# Designing a minibinder against the immunity protein Imm3

This site on Imm3, an immunity protein from Bacillota, mixes acidic side chains with nonpolar and aromatic ones on a largely helical surface. A binder has to cover the greasy parts without stranding charged groups away from water. The effects and structures described here are all model predictions, and none has been tested experimentally.

Target sequence: MDLRYDEIKEAVIDTYDSLHIGTKYEIRDTFYALLHDHESSDEYTETEECCIYVNFALLLIEKNTNIDFIKTRLNELLDNKNMEIYRTELKDEINEFTNDVDKLKQHL

Starting binder, 70 residues: PPRFARVIEAGLAAEPPEVDNKKAPGLARRLLYVLELADERGDQADVDRLESQIIEKGLAYYVVEIRAAQ

In silico complex, binder last:
């Protein structure tokens, strides 16, 4: 079953909040836990991966945390050639996703 | 003693949660994964803390279910 964009956003926030207290290992472990859970789903896609990266990056920026460790993959996922695929797969949630990407790019 | 005994004991004692809490199984799975990573690297302080987080958030029931399915 496909996760909706708002469900992915909530999962990122909830996982980060649950793991946030403590060392820098928790930041990286949060990210890997999100990817591991995503990769274990029946319908893994680069669109879902991109949604995770965008929302996690926005969260880290809000918390004044360095995003260098995800920046290479994030830039690959946000390449313009992928945006048409994301538009197709996100359907009625595309406007919210696009707004989040625009917000993220203002801070890159 | 078995791995993650505090979480397992709490989960076995817990009442089954509401059927509409669709976010809890995924969150429990993610926290269990991080708990397993901490255990693999021998970080007992993180293991203890993560077990406490799982219990505090009411997720131990789901962890028991996840491990039973493995």
């Amino acid at each position: 079953m496909d996760l909706r964009y708002d469900e992915i956003k909530e999962a990122v926030i909830d996982t980060y909040d649950s793991l946030h207290i403590g060392t820098k290992y928790e930041i990286r472990d949060t990210f890997y836990a999100l990817l591991h859970d995503h990769e274990s789903s029946d319908e893994y896609t680069e669109t879902e991966e991109c949604c995770i990266y965008v929302n996690f990056a926005l969260l880290l920026i809000e918390k004044n945390t360095n995003i260098d460790f995800i920046k290479t993959r994030l830039n690959e996922l946000l390449d313009n050639k992928n945006m048409e695929i994301y538009r197709t797969e996100l359907k009625d949630e595309i406007n919210e996703f696009t707004n989040d990407v625009d917000k993220l790019k203002q801070h890159l | 003693p078995p791995r993650f005994a505090r979480v397992i004991e709490a989960g076995l004692a817990a009442e089954p949660p509401e059927v509409d809490n669709k976010k809890a199984p995924g969150l429990a799975r993610r926290l269990l994964y991080v708990l397993e990573l901490a255990d693999e690297r021998g970080d007992q302080a993180d293991v203890d803390r993560l077990e406490s987080q799982i219990i505090e958030k009411g997720l131990a029931y789901y962890v028991v279910e996840i491990r039973a399915a493995q």

Each variant is compared with the parent sequence, meaning the best design up to that point.

## 1. D46E

Q: Relative to the starting design, would D46E be expected to raise or lower binding?

A: Lower it, the model predicts. Binder Asp46, on helix 3, sits near the target's Glu26, a like charge. Glutamate keeps that charge on a longer arm, which may aggravate the repulsion, though the variant cannot be placed reliably on the target. The mutation is dropped.

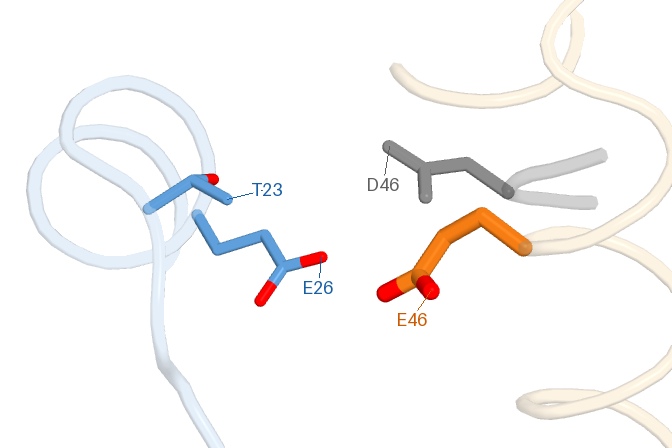
D46E near target Thr23 and Glu26, with the old side chain gray, the new one orange and target residues blue. Dashes in these pictures mark polar contacts in a single prediction; the discussion ignores those that don't recur across predictions.

## 2. D46R/R49L

Q: Does D46R/R49L make this a better binder?

A: Yes, a far better one by prediction. Binder Arg46 forms a salt bridge with target Glu26 and hydrogen-bonds to the backbone of target Leu19. Nearby on helix 3, Leu49 makes no lasting contact, giving up the old arginine's links to target Glu26 and the Ile21 backbone. Replacing repulsion with attraction plausibly outweighs that loss, but this variant does not separate the two mutations. Both enter the parent sequence.

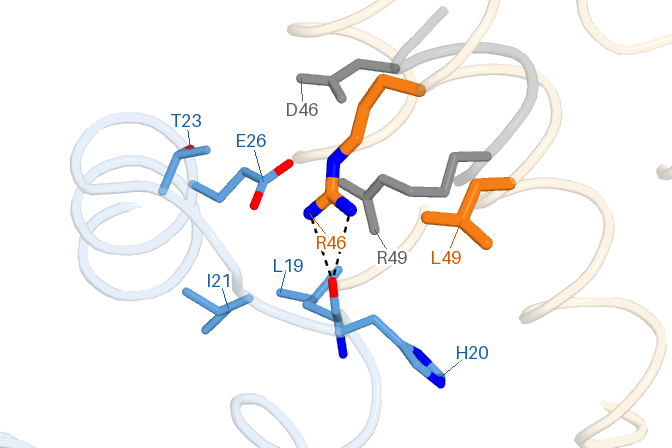
D46R/R49L with target Leu19, Ile21 and Glu26.

## 3. R30K/Y33N

Q: Would the R30K/Y33N variant bind more weakly than the parent sequence, or more strongly?

A: Far more weakly, as modelled. On binder helix 2, Arg30 hydrogen-bonds to target Thr15, pairs with Asp37 and lies against Ala33 and Leu34. Binder Tyr33 rests on the target's Tyr32, Ala33 and His36. Lysine lacks arginine's broad hydrogen-bonding head, and asparagine lacks the ring. No dependable complex emerges, and either mutation could be responsible. Neither is kept.

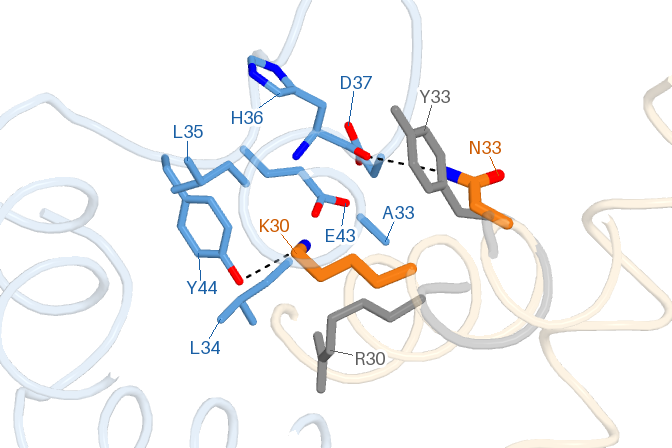
R30K/Y33N with target Ala33, Leu34, His36 and Asp37.

## 4. R46S

Q: Is the interaction with the target likely to be reinforced by R46S?

A: No, it is predicted to be undermined. Binder Ser46 touches target Tyr25 but loses the salt bridge to Glu26 and the hydrogen bond to the Leu19 backbone. This suggests that arginine does more than remove an unwelcome negative charge. Arg46 stays.

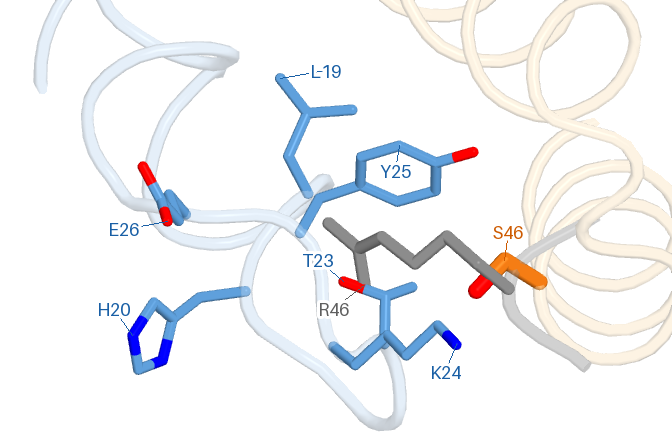
R46S with target Leu19, Tyr25 and Glu26.

## 5. R46L

Q: What is the net effect on binding when the parent sequence acquires R46L?

A: A large predicted loss. Leucine offers bulk, but its side chain can neither pair with target Glu26 nor donate a hydrogen bond, and the binder's placement becomes uncertain. It may fare worse than serine because a greasy group suits a neighboring carboxylate less than a small polar one does. Arg46 is retained.

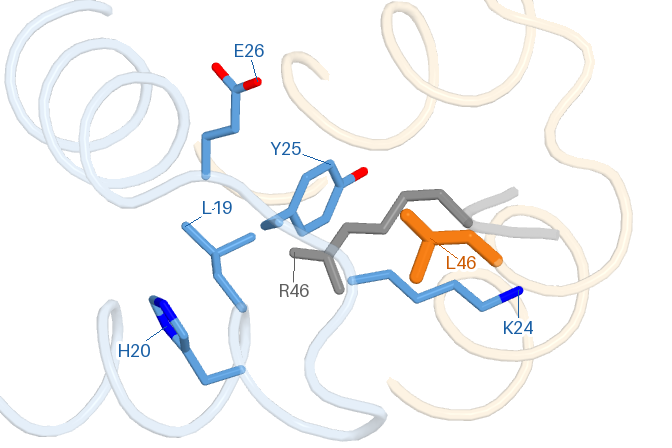
R46L beside target Leu19, Tyr25 and Glu26.

## 6. R29K/R30V

Q: If the R29K/R30V variant were made, would it lose or gain grip on the target?

A: Its grip is expected to loosen greatly. Binder Arg29 and Arg30, neighbors on helix 2, both form salt bridges with target Asp37. Lysine preserves the charge, while valine gives up charge, reach and hydrogen bonding. The model finds no convincing arrangement. Both variants lacking Arg30 fare very poorly, which points to that residue, but neither changes it alone. The parent sequence stands.

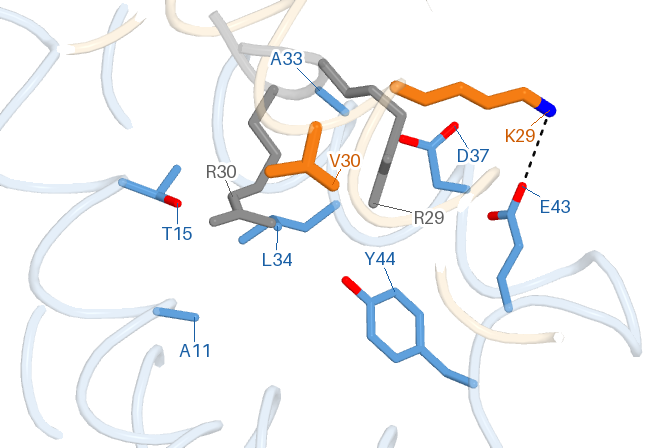
R29K/R30V with target Thr15, Ala33, Leu34 and Asp37.

## 7. R41K

Q: Relative to the parent sequence, would R41K be expected to raise or lower binding?

A: Lower it, according to the prediction. Binder Arg41, on helix 2, pairs with target Asp29 and leans on Tyr25, despite the like charge of target Arg28 nearby. Lysine keeps the salt bridge but loses the ring contact, and binder Arg46 loses its hydrogen bond to target Leu19. Charge alone seems insufficient, and Arg41 stays.

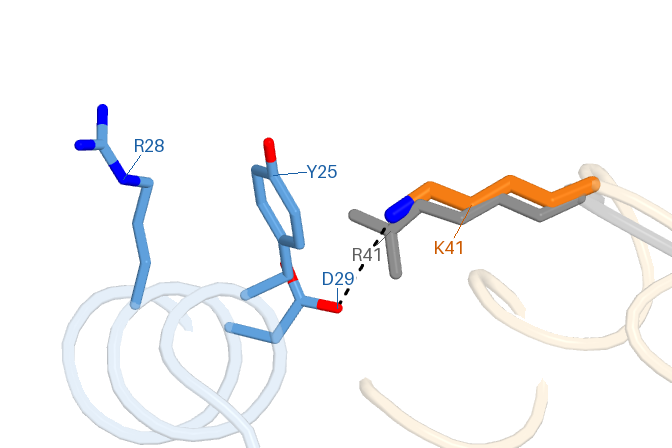
R41K with target Tyr25, Arg28 and Asp29.

## 8. V34L

Q: Does V34L make this a better binder?

A: No, a worse one in the model. Binder Val34, on helix 2, fits against target Leu19 and Asp29. Leucine also reaches target Thr30 and Ala33, but binder Tyr33 loses touch with target Tyr32, and binder Arg46 loses its bond to the Leu19 backbone. The larger side chain may wedge its neighbors out of position, so extra local contact need not help the whole interface. Valine is kept.

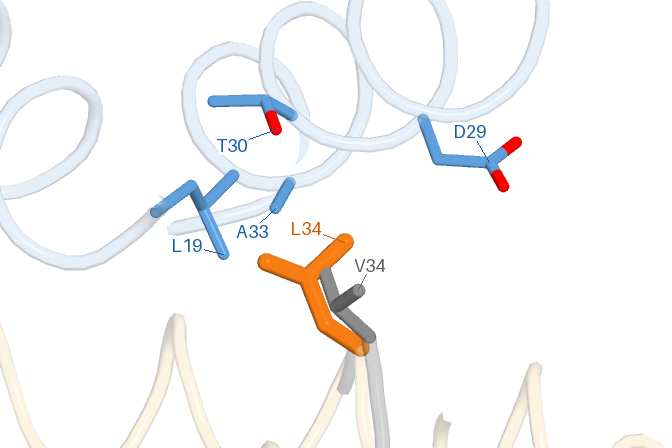
V34L with target Leu19, Asp29, Thr30 and Ala33.

## 9. K23H

Q: Would the K23H variant bind more weakly than the parent sequence, or more strongly?

A: Probably neither; predicted binding is roughly equal. Binder Lys23, on helix 2, lies against target Glu10 and forms a salt bridge with it. Histidine makes a hydrogen bond there instead and also contacts target Glu7. One polar interaction apparently substitutes for another, and the parent sequence keeps lysine.

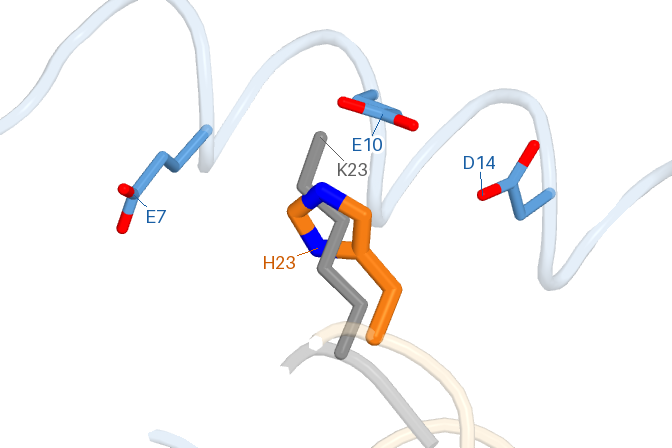
K23H with target Glu7, Glu10 and Asp14.

## 10. K57T

Q: Is the interaction likely to be reinforced by K57T?

A: No, the computed interaction weakens. Binder Lys57, on helix 3, rests against target Ser18, whereas the shorter threonine makes no consistent contact. Binder Gln53 gains a hydrogen bond to the Ser18 backbone, apparently without making up the difference. Lost reach may be the cause, as may threonine's poorer fit in helices. Lys57 remains.

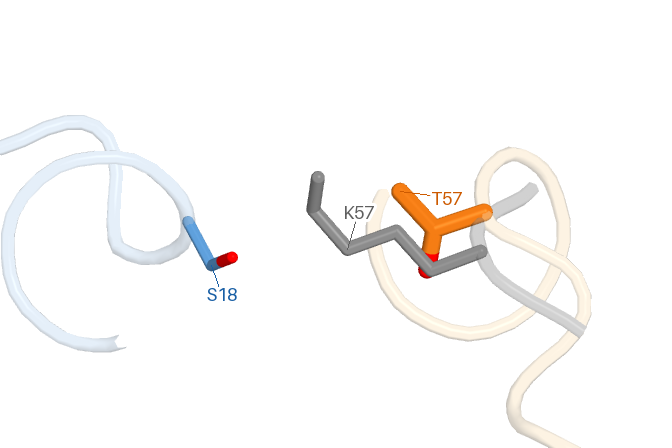
K57T beside target Ser18.

## 11. R41N

Q: What is the net effect on binding of introducing R41N?

A: A predicted net loss. Binder Asn41 holds neither target Asp29 nor Tyr25, presumably because it is short and neutral. As with lysine here, binder Arg46 also loses its hydrogen bond to target Leu19, hinting that Arg41 helps seat this part of the binder. The mutation is set aside.

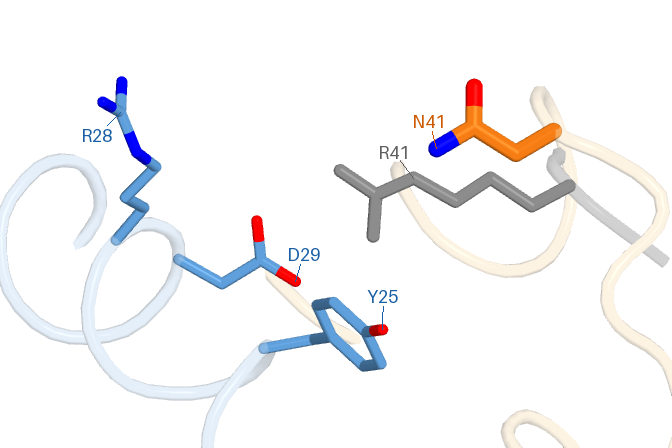
R41N with target Tyr25, Arg28 and Asp29.

## 12. L27T

Q: If the L27T variant were made, would its grip on the target tighten or loosen?

A: It is predicted to loosen sharply. Binder Leu27, on helix 2, lies against target Thr15, which binder Arg30 also engages. Threonine is shorter, more polar and less favorable in a helix, so it may spoil the nonpolar contact or the helix itself. The modelled complex is too uncertain to tell which. Leu27 stays.

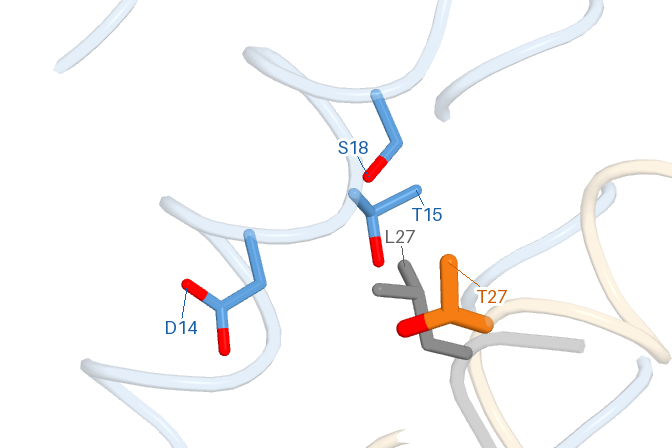
L27T with target Asp14, Thr15 and Ser18.

## 13. P25R

Q: Would P25R be expected to raise or lower binding relative to the parent sequence?

A: Raise it, the model predicts. Binder Pro25, on helix 2, has no persistent contact with the target, and arginine only grazes target Glu39. So faint a contact explains little. Added positive charge near an acidic loop may help, as may removing proline from a helix. P25R joins the parent sequence.

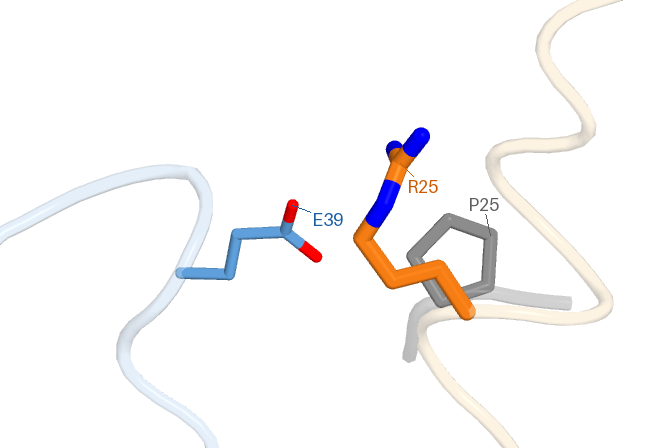
P25R beside target Glu39.

## 14. L50I

Q: Does L50I make this a better binder?

A: Yes, by prediction it does. Binder Leu50, on helix 3, only brushes target Leu19, while isoleucine settles against it. The two side chains are the same size but branch differently, so a better nonpolar fit is the likely reason, even though binder Gln53 loses a hydrogen bond to target His20. L50I is carried forward.

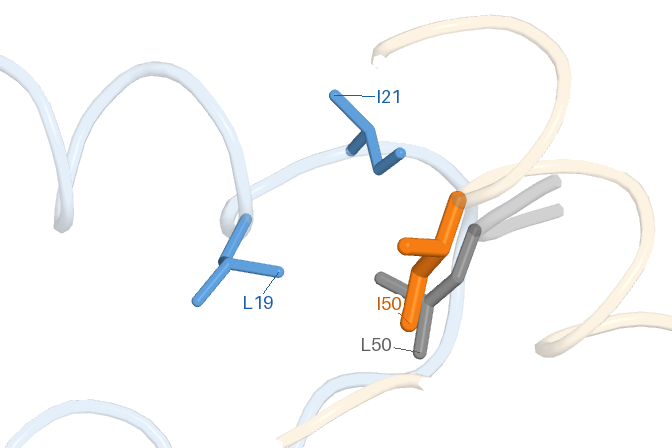
L50I with target Leu19 and Ile21.

## 15. R41N

Q: With P25R and L50I in the parent sequence, would R41N make binding weaker or stronger?

A: Weaker, as modelled. Binder Arg41's salt bridge to target Asp29 gives way to glancing contacts with Asp29 and Tyr25. Binder Arg25 also loses the salt bridge it makes to target Glu39 in this parent sequence. The intervening gains do not appear to make Arg41 dispensable, and it stays.

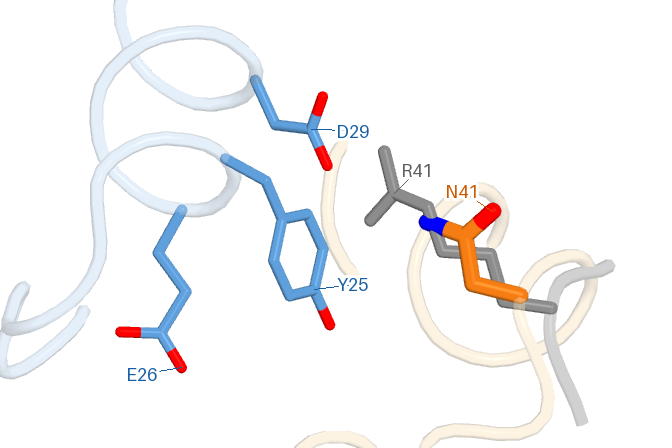
R41N with target Tyr25, Glu26 and Asp29.

## 16. K23W

Q: Is the interaction with the target likely to be reinforced by K23W?

A: No, it is expected to be undermined. Binder Trp23 lies against target Glu7 but gives up lysine's salt bridge to Glu10, and binder Arg30 loses contact with target Ala11. Since histidine keeps a polar link to Glu10 and is tolerated, the cost probably comes from losing that link or from tryptophan's bulk. Lys23 is kept.

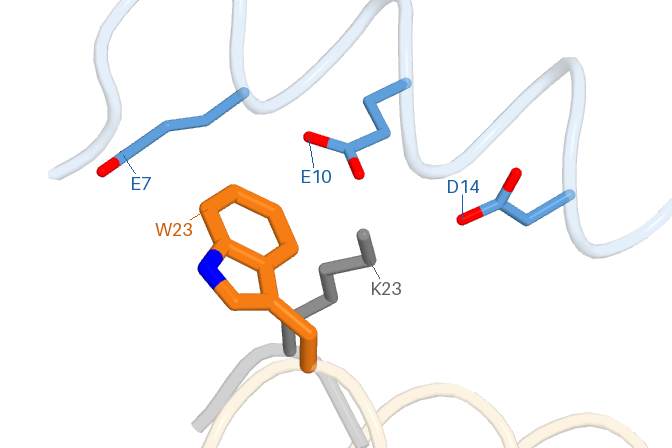
K23W with target Glu7, Glu10 and Asp14.

## The final design and what the target favors

The best design carries P25R/D46R/R49L/L50I and is predicted to bind far better than the start, with a confidently modelled interface.

Final sequence: PPRFARVIEAGLAAEPPEVDNKKARGLARRLLYVLELADERGDQARVDLIESQIIEKGLAYYVVEIRAAQ

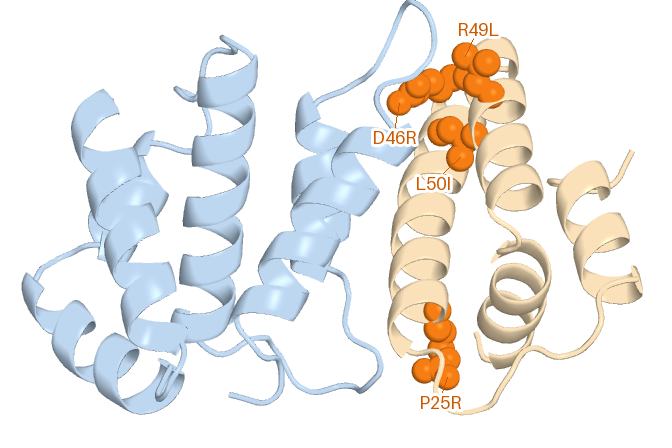
The final complex, with the target pale blue, the binder pale orange and side chains that differ from the start as orange spheres.

The predictions favor long, positive side chains facing the target's acids. Binder Arg41 pairs with target Asp29, binder Arg29 and Arg30 with target Asp37, and binder Arg25 with target Glu39. Arginine is also preferred at binder position 46, although in the final complex it hydrogen-bonds to the target backbone at Leu19 and Ile21 and rests on Tyr25, without its earlier salt bridge. Position 23 accepts lysine or histidine, both of which bond to target Glu10.

Between these charges, the predictions favor closely fitted packing: binder Leu27 against target Thr15, binder Val34 and Ile50 against target Leu19, and binder Lys57 against target Ser18. Binder Tyr33 covers target Tyr32, Ala33 and His36, though, like Arg29 and Arg30, it is never varied alone.

The binder changes to avoid, by these predictions, are an acid, serine or leucine at 46, shorter side chains at 27, 41 or 57, and added bulk such as leucine at 34 or tryptophan at 23.